The target was a YgjP-like metallopeptidase domain-containing protein.

Target sequence: MTEVAFTSIVSLEQPWRDVDDLKWAARHWAARLGVTLRRLTVRPMRHKWASISTVGRLTLDANLLKVPRHLGEFVIVHELVHLLCPKSGHGRVFKAFLSAYLPNWKTWEQELQQHASNTYRAVKSHKYVSSRKLF

Starting nanobody, numbered sequentially along its chain: ELQLVESGGGLVQAGGSLTVSCAASGDTSGIKIMGWSRQAPGKERELVAEIINGEWFKYADTVKGRFTISRDNAKNTLYLQMNSLKPEDTAMYYCAADTVRRGQRSDHWGQGTQVTVSG

Predicted structure:
């Protein structure tokens, strides 16, 4: 029997509809990871796709609405995993948590780098210094 | 093991109201996300309403303003109050829960309850 997963009703390849869709995904993932979001903000960001404070204040770049859904969800999960292992940086423990929730994250990181390059290319041609940060 | 059992479906005339319920039993301590989906004959299952932590609510555009999702934690029961029903609401209604325990994700579904809206 084919099992229909509760979360698979929203295709990972469906475009982002609006800011509320992005916020909902963040709240959904926070609940799945068992972490608390103290604040959730979506706004334009110049140098990274997202940031999270140690107390759960998450900020997401509004330009995530322009990237494929699975990459936006990767950004969300990447930030939320910091709340599960706050002293690990991006080391072995962090990557173990990330792999448990997103087995394909390494492929998605490479895809996101392509979108980061495309997004920051316009900024770079005007004023932006070429320091690239995914996170 | 978590089990979900829907009830309260039936036949109702257009414009009427109906409440369906979903009783959760077994290991309910890890449930943070619950919701209702529906599947009409020949159509794909679609999300109707979702509740996160009893605090955040989302509805399909087609049911906004007419349907209300709620959860009674004391009874481990999820509800969907359906008002101003239309023939297009005819479907099998499924309760779902997403449990995340110690890093493991597990989706659970009930067997469904039929709602039929006659014009």
């Amino acid at each position: 029997m084919t099992e229909v997963a509760f979360t698979s009703i929203v295709s990972l390849e469906q475009p982002w509809r609006d800011v509320d869709d992005l916020k909902w995904a963040a709240r959904h993932w926070a609940a799945r990871l068992g972490v608390t979001l103290r604040r959730l903000t979506v706004r334009p960001m110049r140098h990274k796709w997202a940031s999270i404070s140690t107390v759960g204040r998450l900020t997401l770049d509004a330009n995530l609405l322009k990237v494929p859904r699975h990459l936006g969800e990767f950004v969300i999960v990447h930030e939320l995993v910091h709340l599960l292992c706050p002293k690990s940086g991006h080391g072995r423990v962090f990557k173990a948590f990330l792999s448990a929730y997103l087995p394909n994250w390494k492929t998605w990181e490479q895809e996101l780098q392509q979108h980061a390059s495309n997004t920051y290319r316009a900024v770079k041609s005007h004023k932006y210094v070429s320091s690239r940060k995914l996170f | 093991e978590l089990q979900l059992v829907e009830s309260g479906g039936g036949l109702v005339q257009a414009g009427g109201s109906l409440t369906v319920s979903c009783a959760a039993s077994g290991d309910t301590s890890g449930i943070k996300i619950m919701g209702w989906s529906r599947q009409a004959p020949g159509k794909e299952r679609e999300l109707v309403a979702e509740i996160i932590n009893g605090e955040w609510f989302k509805y399909a555009d087609t049911v906004k303003g007419r349907f209300t999702i709620s959860r009674d934690n004391a009874k481990n029961t999820l509800y969907l109050q359906m008002n101003s029903l239309k023939p297009e609401d005819t479907a099998m209604y499924y309760c779902a829960a997403d449990t995340v325990r110690r890093g493991q994700r597990s989706d659970h579904w009930g067997q469904g309850t039929q709602v039929t809206v006659s014009g």

All complexes were modelled, and the outcomes drawn from them are predictions rather than measurements.

## Mutant 1

The first mutant changed binder Lys32 to Gln in CDR1 and Lys58 to Arg in CDR2. Lys32 had only grazed target Ala31, whereas Lys58 lay against target Trp24. The pair ranked worse than the starting design, which remained the baseline. No reliable pose emerged, so the loss could not be traced to either replacement.

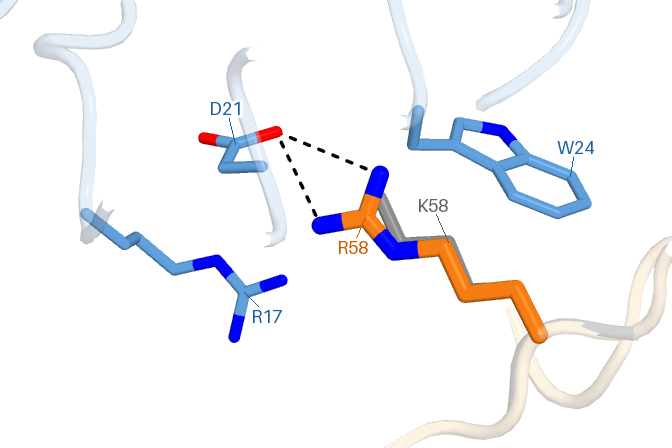
Lys58 to Arg beside target Arg17, Asp21 and Trp24, with the old side chain gray, the new one orange and target residues blue. Only one of the repeated predictions is pictured each time, with dashes for its possible hydrogen bonds; the text goes by what most predictions agree on, which may be fewer bonds.

## Mutant 2

Binder Lys58 to Ala was combined with Val100 to Arg in CDR3, altering residues that rested on target Trp24 and Arg32, respectively. This mutant ranked far lower and could not be placed with confidence. Lost packing on the tryptophan and repulsion between the arginines were both plausible causes.

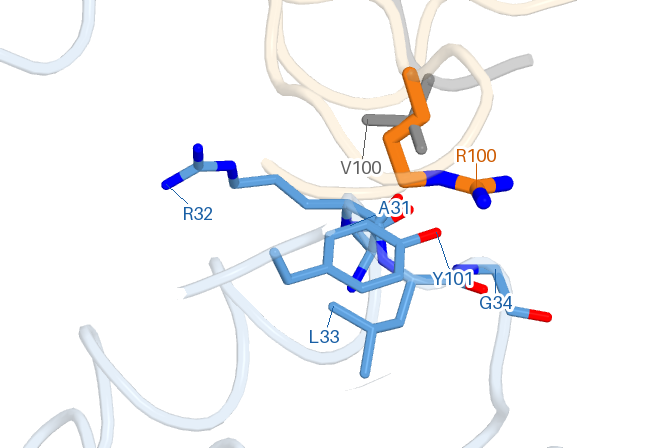
Val100 to Arg, overlaid on the baseline pose, near target Ala31, Arg32 and Tyr101.

## Mutant 3

Binder Trp56 to Phe altered a CDR2 residue that covered the target's helical residues Trp24 and Arg27. This single replacement was predicted to destabilize the complex greatly. The resulting pose was uncertain, but the smaller ring probably could not span both target side chains as the indole had.

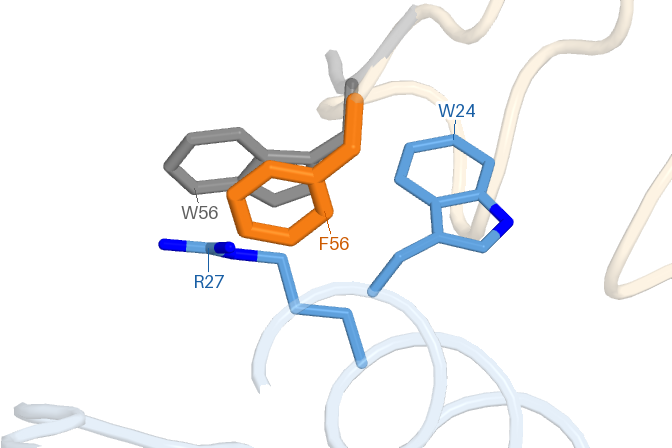
Trp56 to Phe, overlaid on the baseline pose, with target Trp24 and Arg27.

## Mutant 4

The binder next received Gly35 to Lys in CDR1 and Asp107 to Tyr in CDR3. Both original residues lightly touched a target loop, Gly35 at Phe6 and Asp107 from Ala5 through Thr7. The mutant ranked far worse. It gave no dependable pose, although either larger side chain might have crowded the loop.

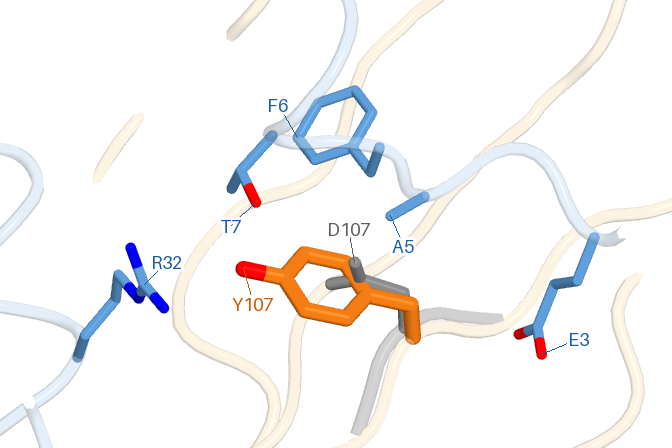
Asp107 to Tyr, overlaid on the baseline pose, near target Ala5, Phe6 and Thr7.

## Mutant 5

Binder Lys32 to Phe was paired with Ile52 to Thr. Lys32 made marginal contact with target Ala31, while Ile52 in CDR2 sat against target Trp24, Arg27 and His28. The ranking fell far below the baseline, with no trustworthy pose. A smaller, polar threonine may have filled this helical patch poorly, though its effect was not isolated.

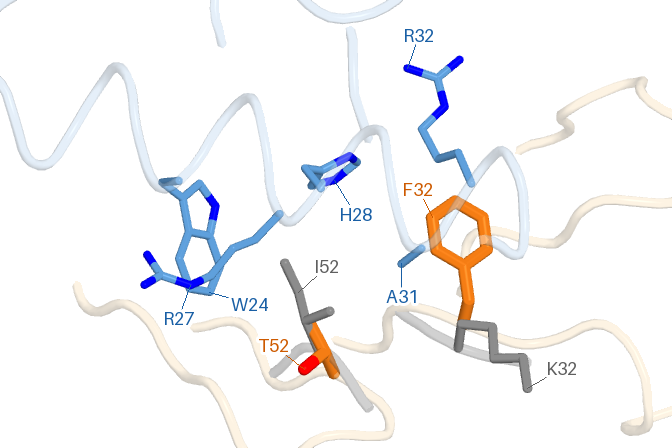
Ile52 to Thr and Lys32 to Phe, overlaid on the baseline pose, with target Trp24, Arg27, His28 and Ala31.

## Mutant 6

This mutant changed binder Phe57 to Thr in CDR2 and Val100 to Ile. Phe57 had brushed target Trp24, and Val100 had leaned on target Arg32. The pair ranked better and became the baseline.

Both new residues kept those contacts. Elsewhere, binder Leu47 gained packing with target Ser8 and binder Lys58 with target Ile9, while binder Glu50 lost its hydrogen bond to Trp24. A closer fit against the target loop may have supplied the gain, but neither replacement could be credited alone.

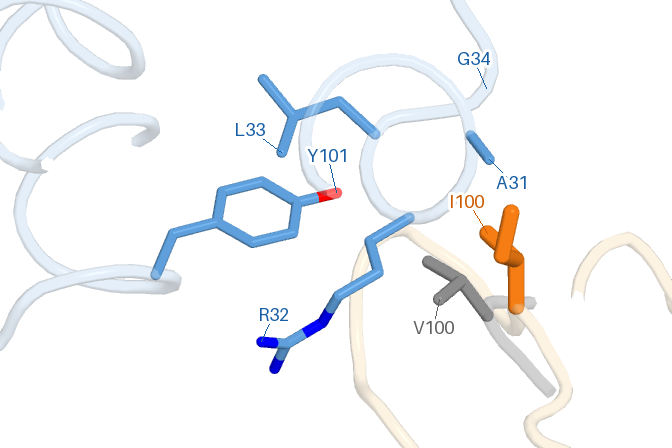
Val100 to Ile near target Ala31, Arg32 and Tyr101.

## Mutant 7

Binder Arg102 to Gln removed a CDR3 charge just within reach of target Tyr101. It ranked lower and was not retained. Glutamine made the same faint contact, but packing was lost between binder Leu47 and target Ser8 and between binder Asp107 and target Ala5. The local contacts did not explain the decline.

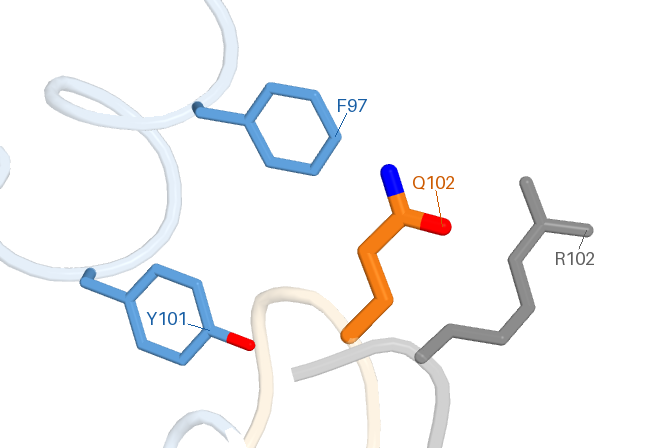
Arg102 to Gln with target Phe97 and Tyr101.

## Mutant 8

Binder Thr57 to Tyr accompanied Asp98 to Asn in CDR3. Thr57 skimmed target Trp24, and Asp98, which had formed a salt bridge with target Arg32 in the starting design, now lay on target Phe6. The combination was predicted to destabilize the complex severely. Without a reliable pose, the cause remained unresolved.

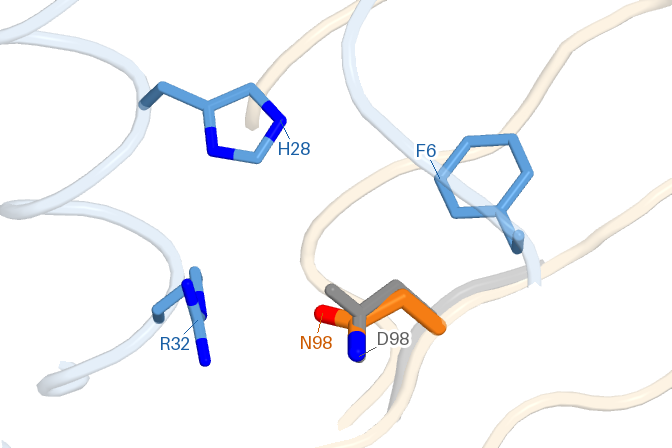
Asp98 to Asn, overlaid on the baseline pose, with target Phe6, His28 and Arg32.

## Mutant 9

Binder Lys58 to Ala was then made alone, at a position now contacting both Ile9 and Trp24 of the target. It ranked far worse, and its placement was uncertain. Lysine's long aliphatic stem probably bridged the two nonpolar side chains in a way that a methyl group could not.

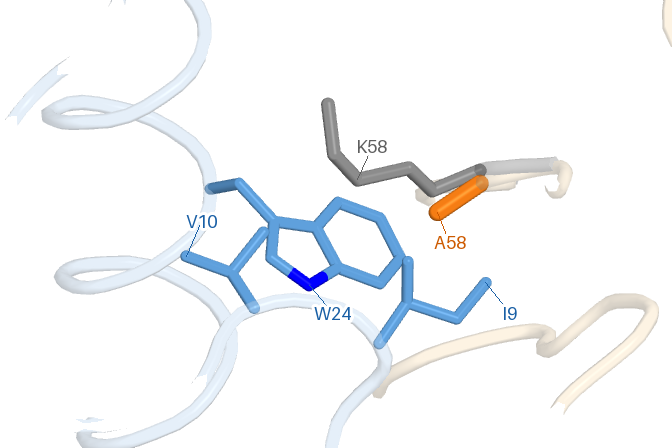
Lys58 to Ala, overlaid on the baseline pose, with target Ile9, Val10 and Trp24.

## Mutant 10

Binder Asp98 to Leu exchanged the acidic side chain lying on target Phe6 for a hydrocarbon. The replacement was predicted to stabilize the complex and was carried forward.

Leucine kept the Phe6 contact. Binder Asp107 gained packing with target Val4 but lost its packing and backbone hydrogen bond with Phe6, and binder Trp109 lost a hydrogen bond to the Val4 backbone. Placing a nonpolar group rather than a charge against the aromatic ring apparently outweighed these losses.

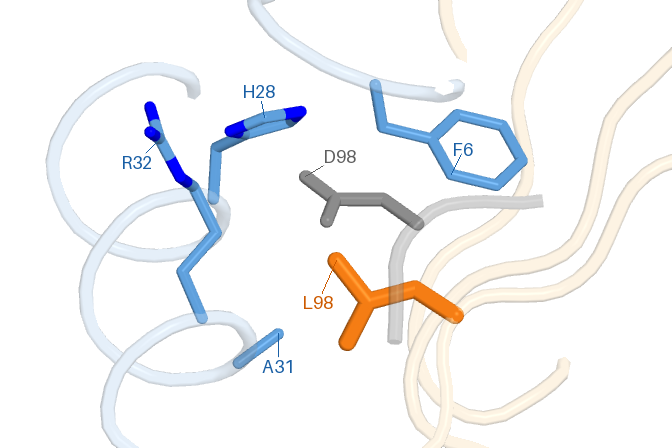
Asp98 to Leu with target Phe6, His28, Ala31 and Arg32.

## Mutant 11

Binder Arg105 to Val removed a positive charge in CDR3 that sat close to the similarly charged target Arg32. The mutant ranked far lower than the new baseline.

Binder Val105 and Ile100 both settled against Arg32, and hydrogen bonds returned from binder Glu50 to target Trp24 and from binder Asp107 to the target's Phe6 backbone. However, binder Leu47, Glu50 and Lys58 all lost their packing with target Ile9, which may have cost more than relieving the repulsion gained.

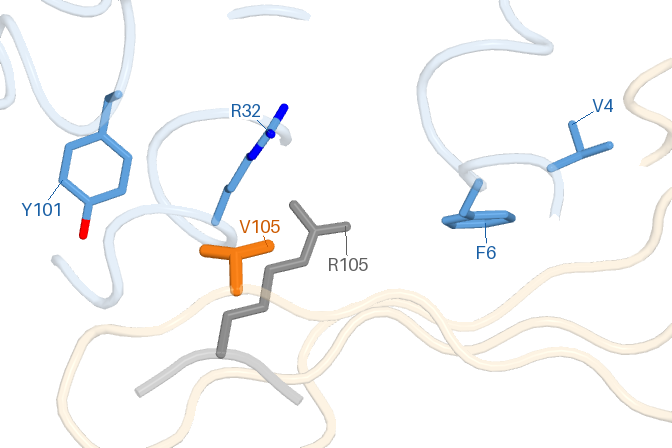
Arg105 to Val with target Val4, Phe6, Arg32 and Tyr101.

## Mutant 12

Binder Tyr59 to Pro in CDR2 was introduced with Leu98 to Phe. Tyr59 had scarcely reached target Ile9, while Leu98 rested on target Phe6. This pair ranked higher and became the baseline.

Pro59 remained peripheral, whereas Phe98 contacted both Phe6 and Arg32 of the target. Binder Lys58, Ala60 and Arg105 also gained packing with target Val10, Ile9 and Tyr101, respectively. An aromatic ring plausibly suited a site bordered by another ring and a guanidinium group, although the proline may also have contributed.

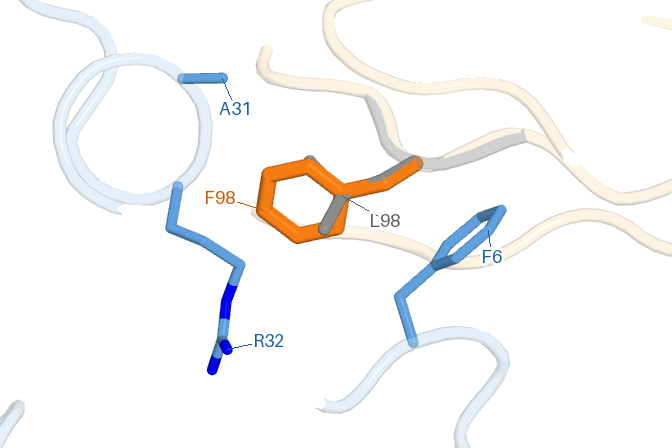
Leu98 to Phe with target Phe6, Ala31 and Arg32.

## Mutant 13

The next replacements were binder Lys58 to Val and Phe98 to Arg. Lys58 had spanned target Ile9, Val10 and Trp24, and Phe98 had touched target Phe6 and Arg32. The mutant ranked far worse and yielded no credible pose. Valine may have lacked the necessary reach, and the new arginine may have repelled Arg32.

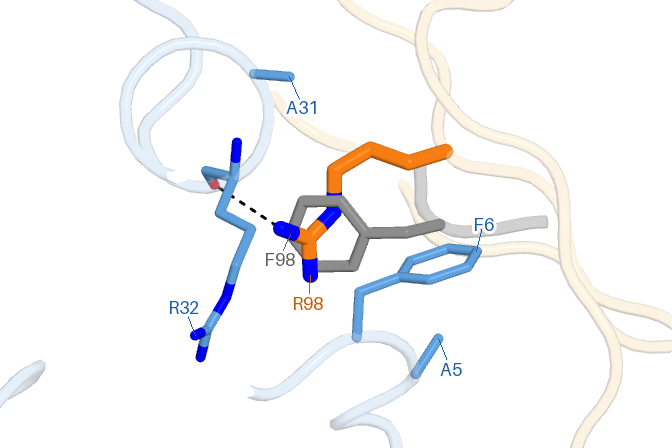
Phe98 to Arg, overlaid on the baseline pose, near target Phe6 and Arg32.

## Mutant 14

Binder Trp56 to Ile was combined with Ile100 to Tyr. Trp56 lay across target Trp24 and Arg27, while Ile100 by now only skirted target Ala31 through Gly34. Together they were predicted to destabilize the complex greatly, leaving the pose undetermined. Loss of the indole was a likely cause, given mutant 3, but crowding by tyrosine could not be excluded.

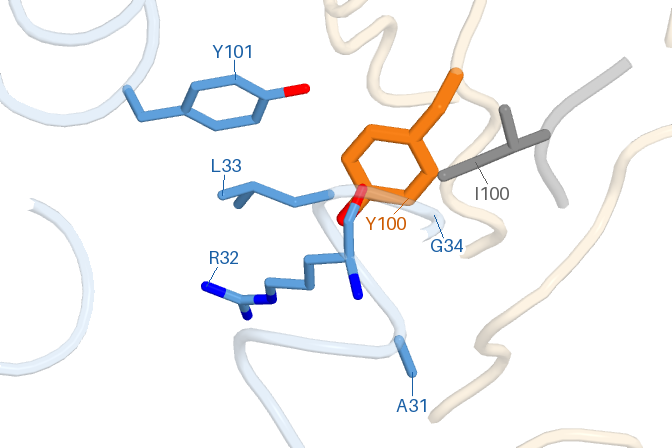
Ile100 to Tyr, overlaid on the baseline pose, near target Ala31 through Gly34 and Tyr101.

## Mutant 15

This mutant changed binder Ile52 to Leu and Arg105 to Trp. Ile52 had contacted target Trp24, Arg27 and His28, and Arg105 had rested on target Tyr101. It ranked far lower, and the baseline stood.

Leu52 kept the same partners, but Trp105 lay on target Arg32 instead. Packing was lost between binder Lys58 and target Val10 and between binder Ala60 and target Ile9. As in mutant 11, a poorer fit to this loop may have been responsible, though the two replacements were not separated.

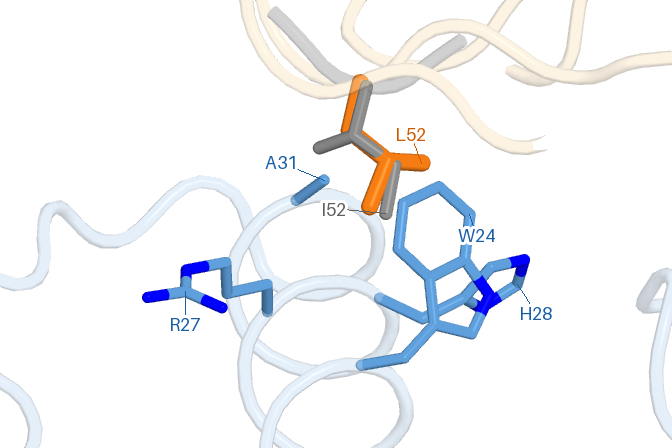
Ile52 to Leu with target Trp24, Arg27, His28 and Ala31.

## Final design and interface preferences

Mutant 12 was the best design and ranked far better than the start. It carried Phe57 to Thr, Tyr59 to Pro, Asp98 to Phe and Val100 to Ile, and its interface was predicted with confidence.

Final sequence: ELQLVESGGGLVQAGGSLTVSCAASGDTSGIKIMGWSRQAPGKERELVAEIINGEWTKPADTVKGRFTISRDNAKNTLYLQMNSLKPEDTAMYYCAAFTIRRGQRSDHWGQGTQVTVSG

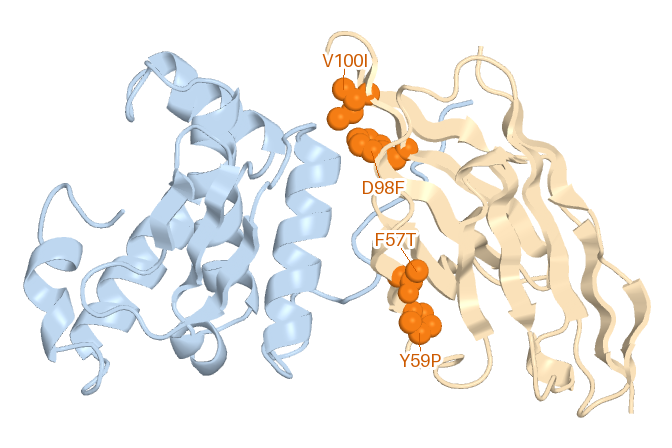
The final complex, with the target pale blue, the binder pale orange and side chains that differ from the start as orange spheres.

The predictions favored a binder that covered both the target's helical face from Trp24 to Arg32 and its loop around Phe6 and Ile9. Single replacements gave the clearest evidence, supporting a broad aromatic at binder Trp56, a long side chain at Lys58 and a nonpolar residue at position 98, where the best design had phenylalanine. Binder Ile33 and Ile52 added hydrophobic packing, and Asp107 and Trp109 lay along the loop. Binder Glu50 hydrogen-bonded to target His28 and the Ile9 backbone, while binder Asp61 formed a salt bridge with target Arg17.

The models disfavored shrinking binder Trp56 or Lys58, and every mutant that altered Ile52, Arg102 or Arg105 ranked lower. Overall, they favored nonpolar contact with target Phe6 and Trp24 together with intact packing around Ile9, even over extra hydrogen bonds or the removal of an apparent charge repulsion.